User: A phenylalanine sits beside a tyrosine on a loop of the target, a DUF6913 domain-containing protein from Saccharicrinis aurantiacus. That loop and a helical stretch near the start of the chain form the site for a 64-residue minibinder.

The target sequence is MNIITKTRVGISKYLIKKQQKKLNRQIEVCNIHKAQNALIVGNISNEEGIKAIQKMKAFFAERNLNCEVIGYSNKKNASNLISDTKHHYLTNDNFSYFYIPKLVEVKTVLNKSHDVLVNLYEEHSYQIESVVKLSNAKFKVGCSSFEADTHDLLLNIKETQKDPLFITEQMQHYITIINS

The starting binder is MSKELEEAIQKVYADLLALADDPDPRALYEAVKNAKEQAKPNPEFRELLRPFLKEIFGIDVPDD

In silico complex, binder last:
């Protein structure tokens, strides 16, 4: 990684830390039987990622959780999905040069104290890392491809098992069996 | 990229970040002036510096 990229990432981390100080995050292991609100962070650049989001929404709906979605695509023309009050579909243009989400409605969602955040992104992304780190969710679940302090529960997914639906099933399994 | 340029980039951002939490207006003016001069010969450094000054300090850098 060259010095320009290293500096850009360093400034991004500085900005994230400054904004995290304004969050009054309470960390609490999710009890799925008492949880009311969930945030799904997912990949909308391809159909498998969209199906994974839908599968996770169904899992939470069966358990009477209200879900919000932040979808991200690194492709400029990846999707014709239209955002609404519960679904926020982002591309690179919705992030600052330092990977910070720019939209006020996204910042509003991230400030909510969701009972659980599930990050369905299997590959590292500075944009997604920023979104997850700036979330005020009480419990954050994601893959080990992200920095250790990004999530509260990290799934170790083998390189040969980086399938969005498999990852979704693994997250559903661990959320179901984990207790406080 | 030369080692001199890499060291200059690191020093410029370290000096500016030190001013981010407790800025002295004279020190900030001089640090920004120095950063612009050091970035002049390197387009990648200029491209990084412009959004940095905007996002950290709210400073708009005019085009030459």

How do they meet?

Advisor: The binder's first helix lies along the target's helical stretch, from Ile3 to Tyr14, and its third helix spans that stretch and the loop bearing Tyr97 and Phe98. All structures and outcomes here are computed, not measured. Each mutant is compared with the template, the best design so far.

User: What does binder Glu44 to Ile do?

Advisor: Predicted binding is weaker. Either side chain, on the third helix, rests against target Ile4, so the greasier one finds no new partner. Elsewhere, binder Met1, Ile9 and Leu48 lose contact with target Ile4, Ile3 and Arg8, respectively.

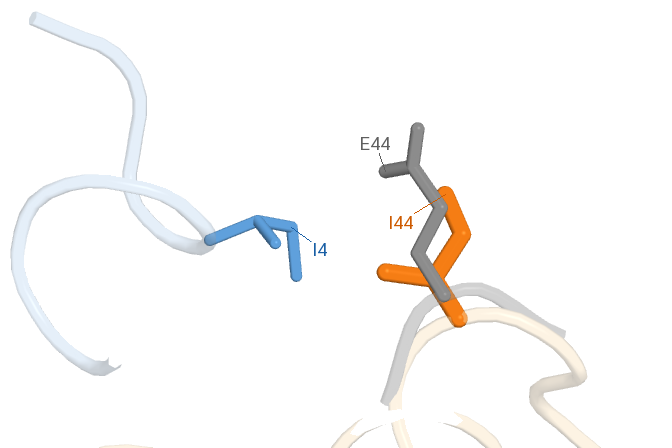
Glu44 to Ile beside target Ile4, with the old side chain gray, the new one orange and the target blue. Throughout, dashed lines are the polar contacts of just the one model drawn; the description keeps to bonds found in a majority of the models.

User: And Tyr13 to Leu together with Phe52 to Ile?

Advisor: The prediction is essentially unchanged. On the first helix, Leu13 keeps target Thr7 but misses Ile11, which the tyrosine reaches. Ile52 touches target Ile11 and Phe98 as the phenylalanine does. Binder Ile56 picks up Ile11, perhaps offsetting losses nearby. The template stays.

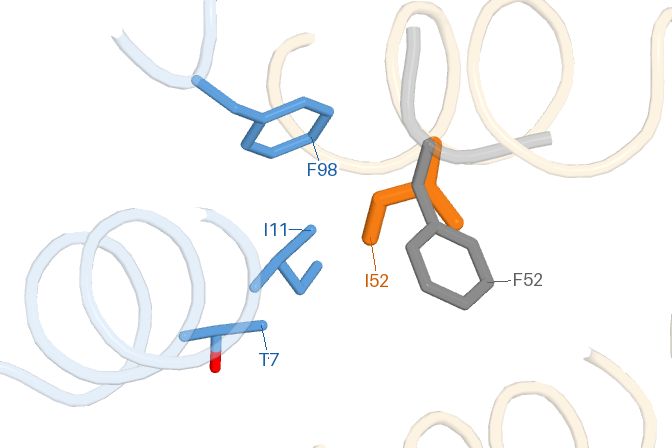
Phe52 to Ile, with target Thr7, Ile11 and Phe98.

User: What about Leu48 to Phe?

Advisor: That is a large predicted loss. Leu48 nestles among target Ile4, Thr7, Arg8, Tyr97 and Phe98, where helix meets loop. A rigid ring may be too bulky there, but the mutant cannot be placed reliably, so its contacts are unknown.

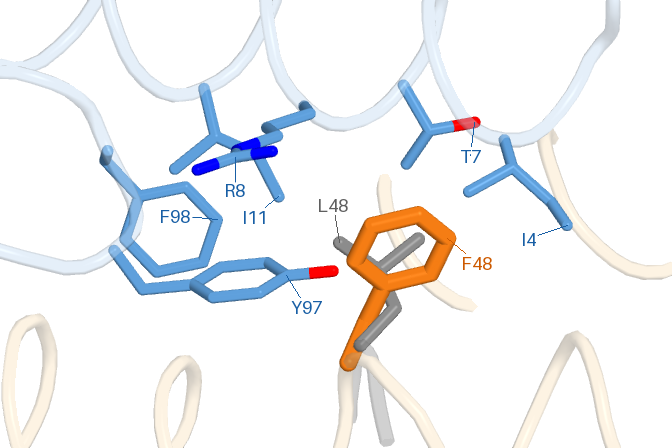
Leu48 to Phe, with target residues including Thr7, Tyr97 and Phe98.

User: How does Phe45 to Ile fare?

Advisor: It comes out level in the prediction and is not kept. Both side chains only graze target Ile4 from the third helix. Binder Ala20 gains target Tyr14, while Met1 loses Ile4.

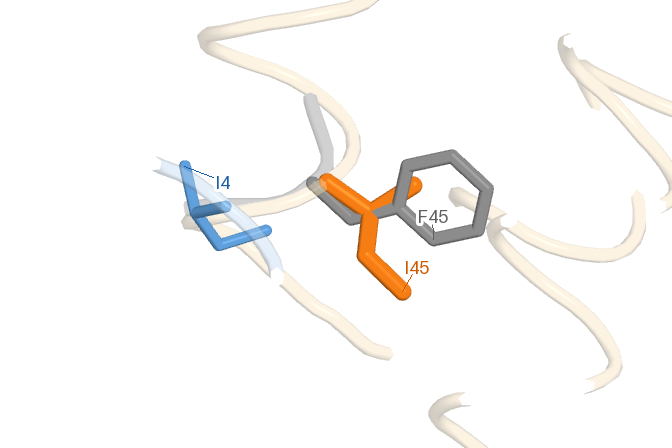
Phe45 to Ile, next to target Ile4.

User: Suppose Glu44 goes to Leu and Pro51 to Val.

Advisor: Predicted affinity decreases. Leu44 still meets target Ile4, but Val51 touches only Tyr97, whereas the proline also reaches Phe98. Binder Leu48 loses Ile4 and Arg8, and new contacts, including a salt bridge from binder Glu6 to target Lys6, apparently fail to compensate. Neither mutation can be blamed alone.

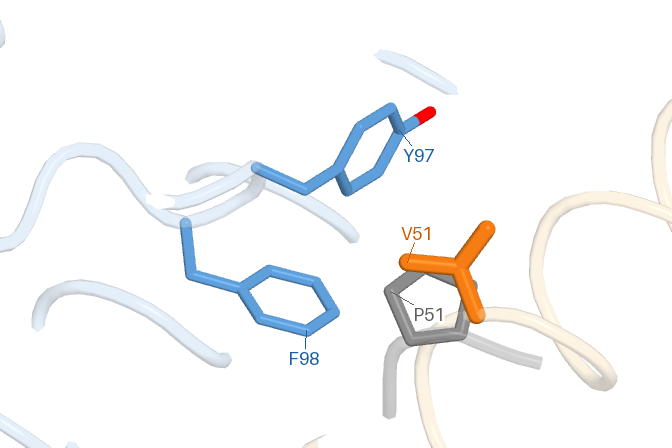
Pro51 to Val, with target Tyr97 and Phe98.

User: What happens with Pro51 to Gln?

Advisor: This mutant comes out ahead in the prediction and becomes the template. Gln51 keeps both target rings, Tyr97 and Phe98. Binder Ile9 gains target Thr7, although Asp21 loses its hydrogen bond to Tyr14. Glutamine may lie well against the rings, and replacing proline restores a backbone hydrogen-bond donor that could steady the third helix.

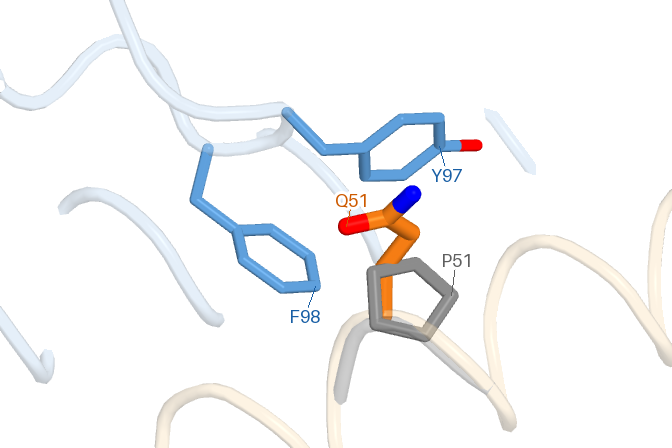
Pro51 to Gln, with target Tyr97 and Phe98.

User: And Ala31 to Phe?

Advisor: Predicted binding holds about steady, so the template stays. Neither residue has a lasting contact with the target from this spot on the second helix. Binder Ala20 and Asp21 both engage target Tyr14, without evident benefit.

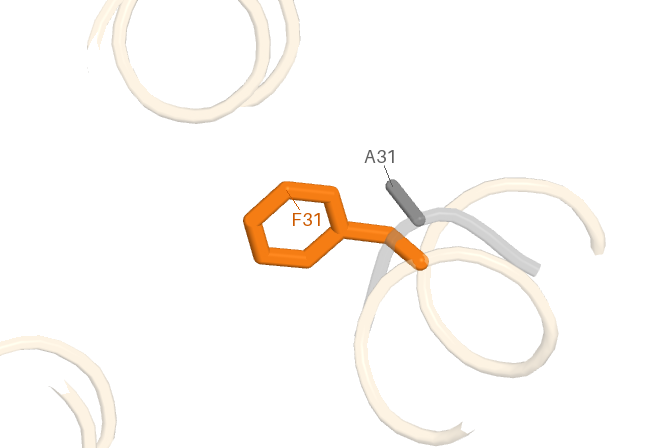
Ala31 to Phe, with no target residue near enough to draw.

User: What does Asp21 to Met do?

Advisor: The mutant is less likely to bind, by the model. At the end of the first helix, Asp21 brushes target Tyr14 and Lys18, while methionine settles against neither. The hydrogen bond from binder Glu55 to target Ser96 also goes. A carboxylate probably suits a neighboring hydroxyl and positive charge better than a nonpolar chain does.

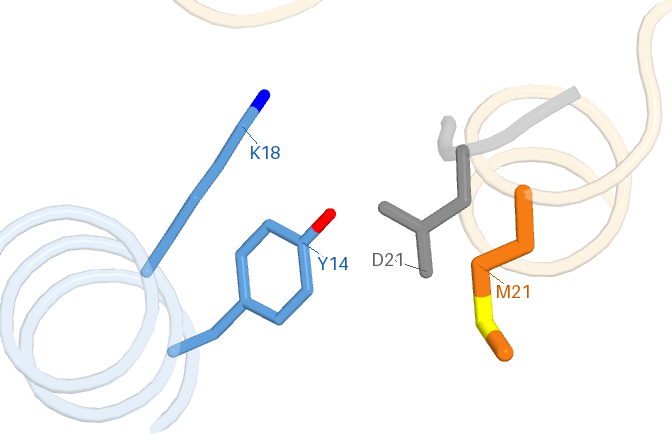
Asp21 to Met, with target Tyr14 and Lys18.

User: How about Leu28 to Phe with Asn34 to Phe?

Advisor: The pair gives a predicted gain and joins Gln51 in the template. Both positions lie on the second helix, without steady target contact before or after. Binder Asp21 regains its hydrogen bond to Tyr14 and Phe45 settles onto target Ile3 and Ile4, while Met1 and Ile9 lose contacts. The effect may come through the binder's own packing, and the credit cannot be divided.

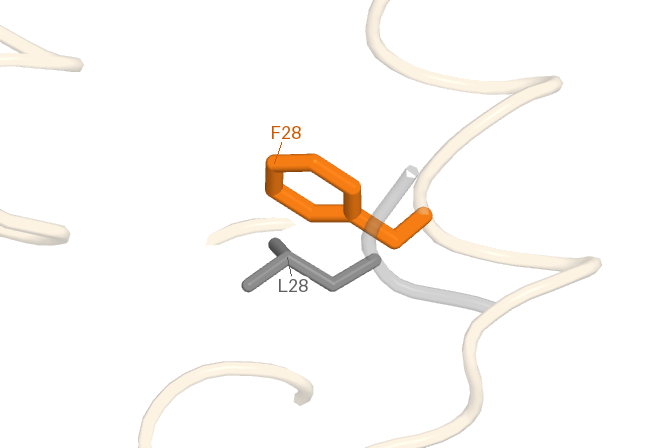
Leu28 to Phe, with no target residue near enough to draw.

User: And Phe52 to Tyr?

Advisor: Predicted affinity decreases sharply. Phe52 touches target Ile11 and Phe98, and the tyrosine retains only Ile11. Its hydroxyl finds no hydrogen-bond partner on the target, and shedding water to sit by a nonpolar surface is probably costly.

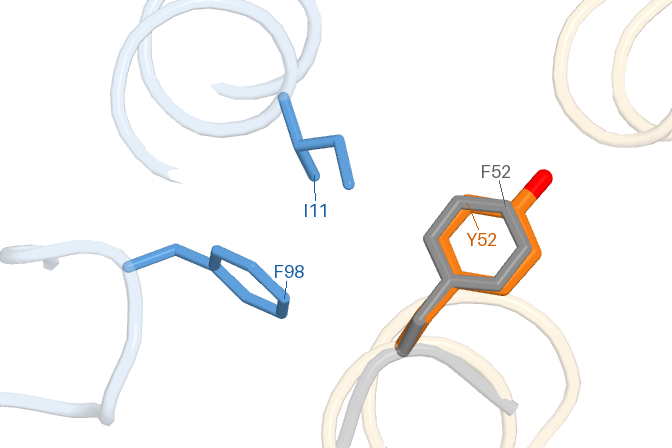
Phe52 to Tyr, with target Ile11 and Phe98.

User: What comes of Phe45 to Leu?

Advisor: Predicted binding is stronger, and Leu45 enters the template. It keeps target Ile4 and gives up Ile3, which binder Met1 and Ile9 now reach again. Leucine may leave them room. Isoleucine is also smaller yet gives no predicted gain on the starting design, so shape or the surrounding residues probably matter too.

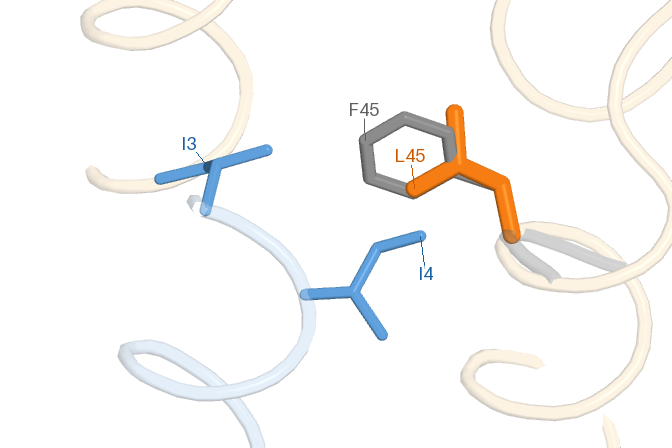
Phe45 to Leu, with target Ile3 and Ile4.

User: What if Leu45 goes to Ile and Leu48 to Val?

Advisor: The mutant falls far behind in the prediction. Ile45 still touches target Ile4. Val48 keeps Thr7 and Tyr97 but trades Phe98 for Ile4, and a new hydrogen bond from binder Gln10 to Thr7 does not rescue it. Both new residues branch close to the backbone, which tends to suit helices less than leucine.

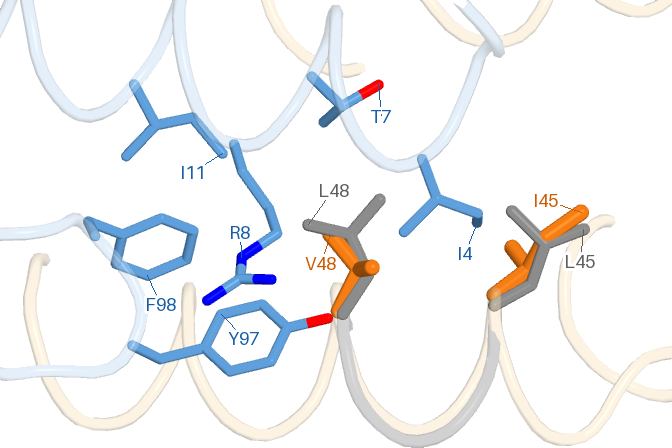
Leu45 to Ile and Leu48 to Val, with target residues including Ile4, Tyr97 and Phe98.

User: How does Phe52 to Tyr fare with Leu45 in place?

Advisor: It is a predicted loss, though smaller than before. Here either ring touches only target Ile11, and with tyrosine, binder Ile56 loses its own contact with Ile11. Since Phe98 is not at stake this time, the hydroxyl itself looks like the problem.

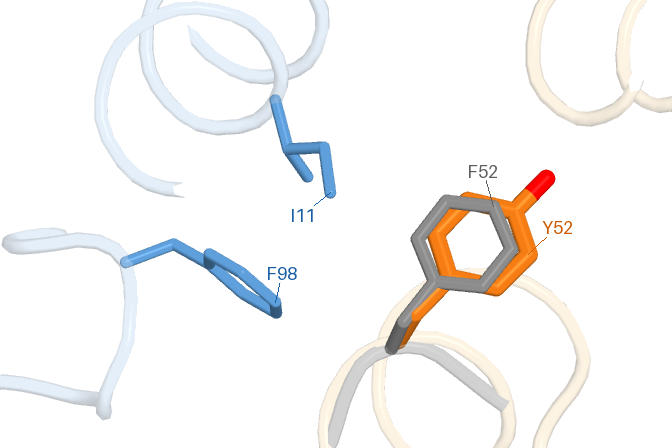
Phe52 to Tyr, with target Ile11 and Phe98.

User: And Leu48 to Val by itself?

Advisor: Predicted binding is weaker. The shorter side chain again swaps target Phe98 for Ile4, while binder Glu47 gains Tyr97. Valine seems unable to fill leucine's space. The drop is milder than with Ile45 alongside, suggesting that both mutations hurt in that pair.

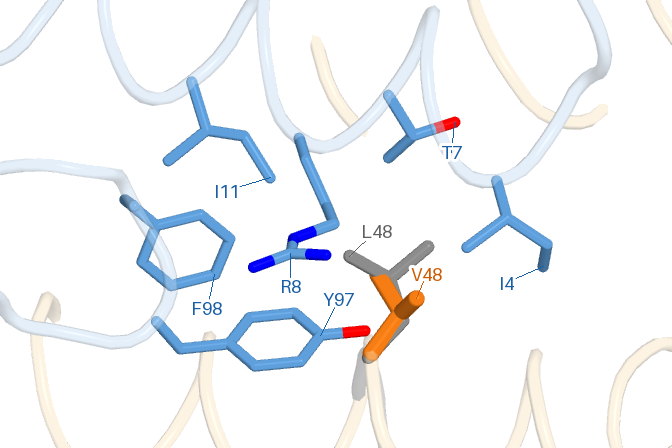
Leu48 to Val, with target residues including Ile4, Tyr97 and Phe98.

User: What does Ile56 to Asp do?

Advisor: By the model, this mutant is much less likely to bind. Ile56, on the third helix, covers target Ile11, Tyr14 and Leu15. With aspartate the binder shifts, and the new residue lies against Ser96 and Tyr97, hydrogen bonding to the Tyr97 backbone. The first helix loses contacts with Ile3 and Thr7. The hydrophobic patch likely cannot accommodate a charge.

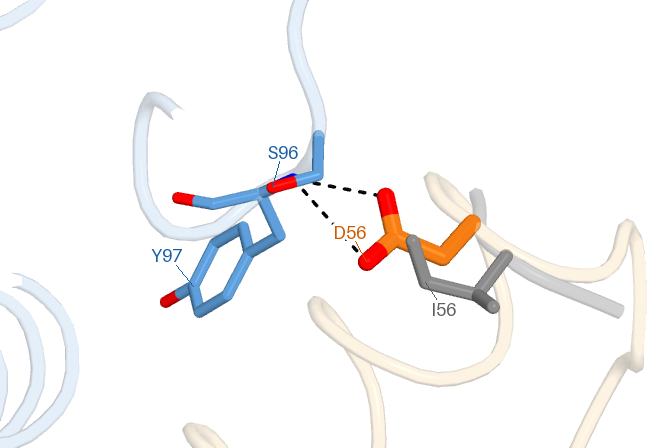
Ile56 to Asp, with the old binder laid onto the new pose and target Ser96 and Tyr97 drawn.

User: Which design is best overall?

Advisor: The one carrying Leu28 to Phe, Asn34 to Phe, Phe45 to Leu and Pro51 to Gln. Its predicted binding is far stronger than the starting design's, and its interface is modelled with confidence.

Its sequence is MSKELEEAIQKVYADLLALADDPDPRAFYEAVKFAKEQAKPNPELRELLRQFLKEIFGIDVPDD

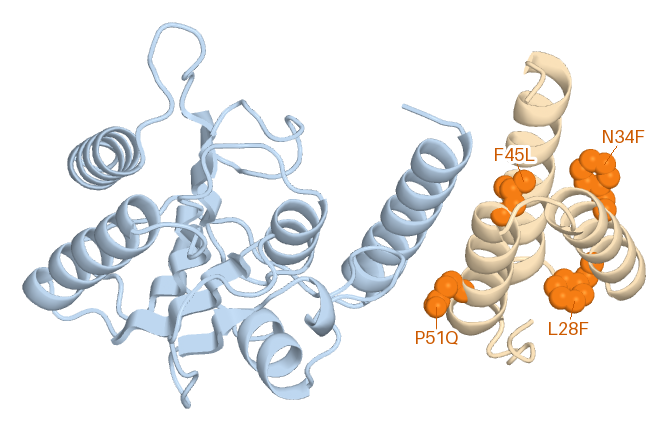
The final complex, with the target pale blue, the binder pale orange and the side chains that differ from the start as orange spheres.

User: So what does this target want from a binder?

Advisor: The predictions favor a nonpolar center on the third helix: Leu48 against target Thr7, Tyr97 and Phe98, Phe52 on Ile11, and Ile56 over Ile11, Tyr14 and Leu15. Leu45 suits target Ile4, and Gln51 suits the loop's rings. The first helix covers Ile3 through Tyr14, while Phe28 and Phe34 help as a pair, apparently indirectly.

At the edges, the favored design stays polar. Binder Asp21 hydrogen bonds to target Tyr14 and forms a salt bridge with Lys18, Glu55 hydrogen bonds to Ser96, and Glu44 remains beside Ile4. The predictions argue against phenylalanine or valine at binder position 48, a hydroxyl at 52, aspartate at 56, and greasy replacements for the acids at 21 and 44.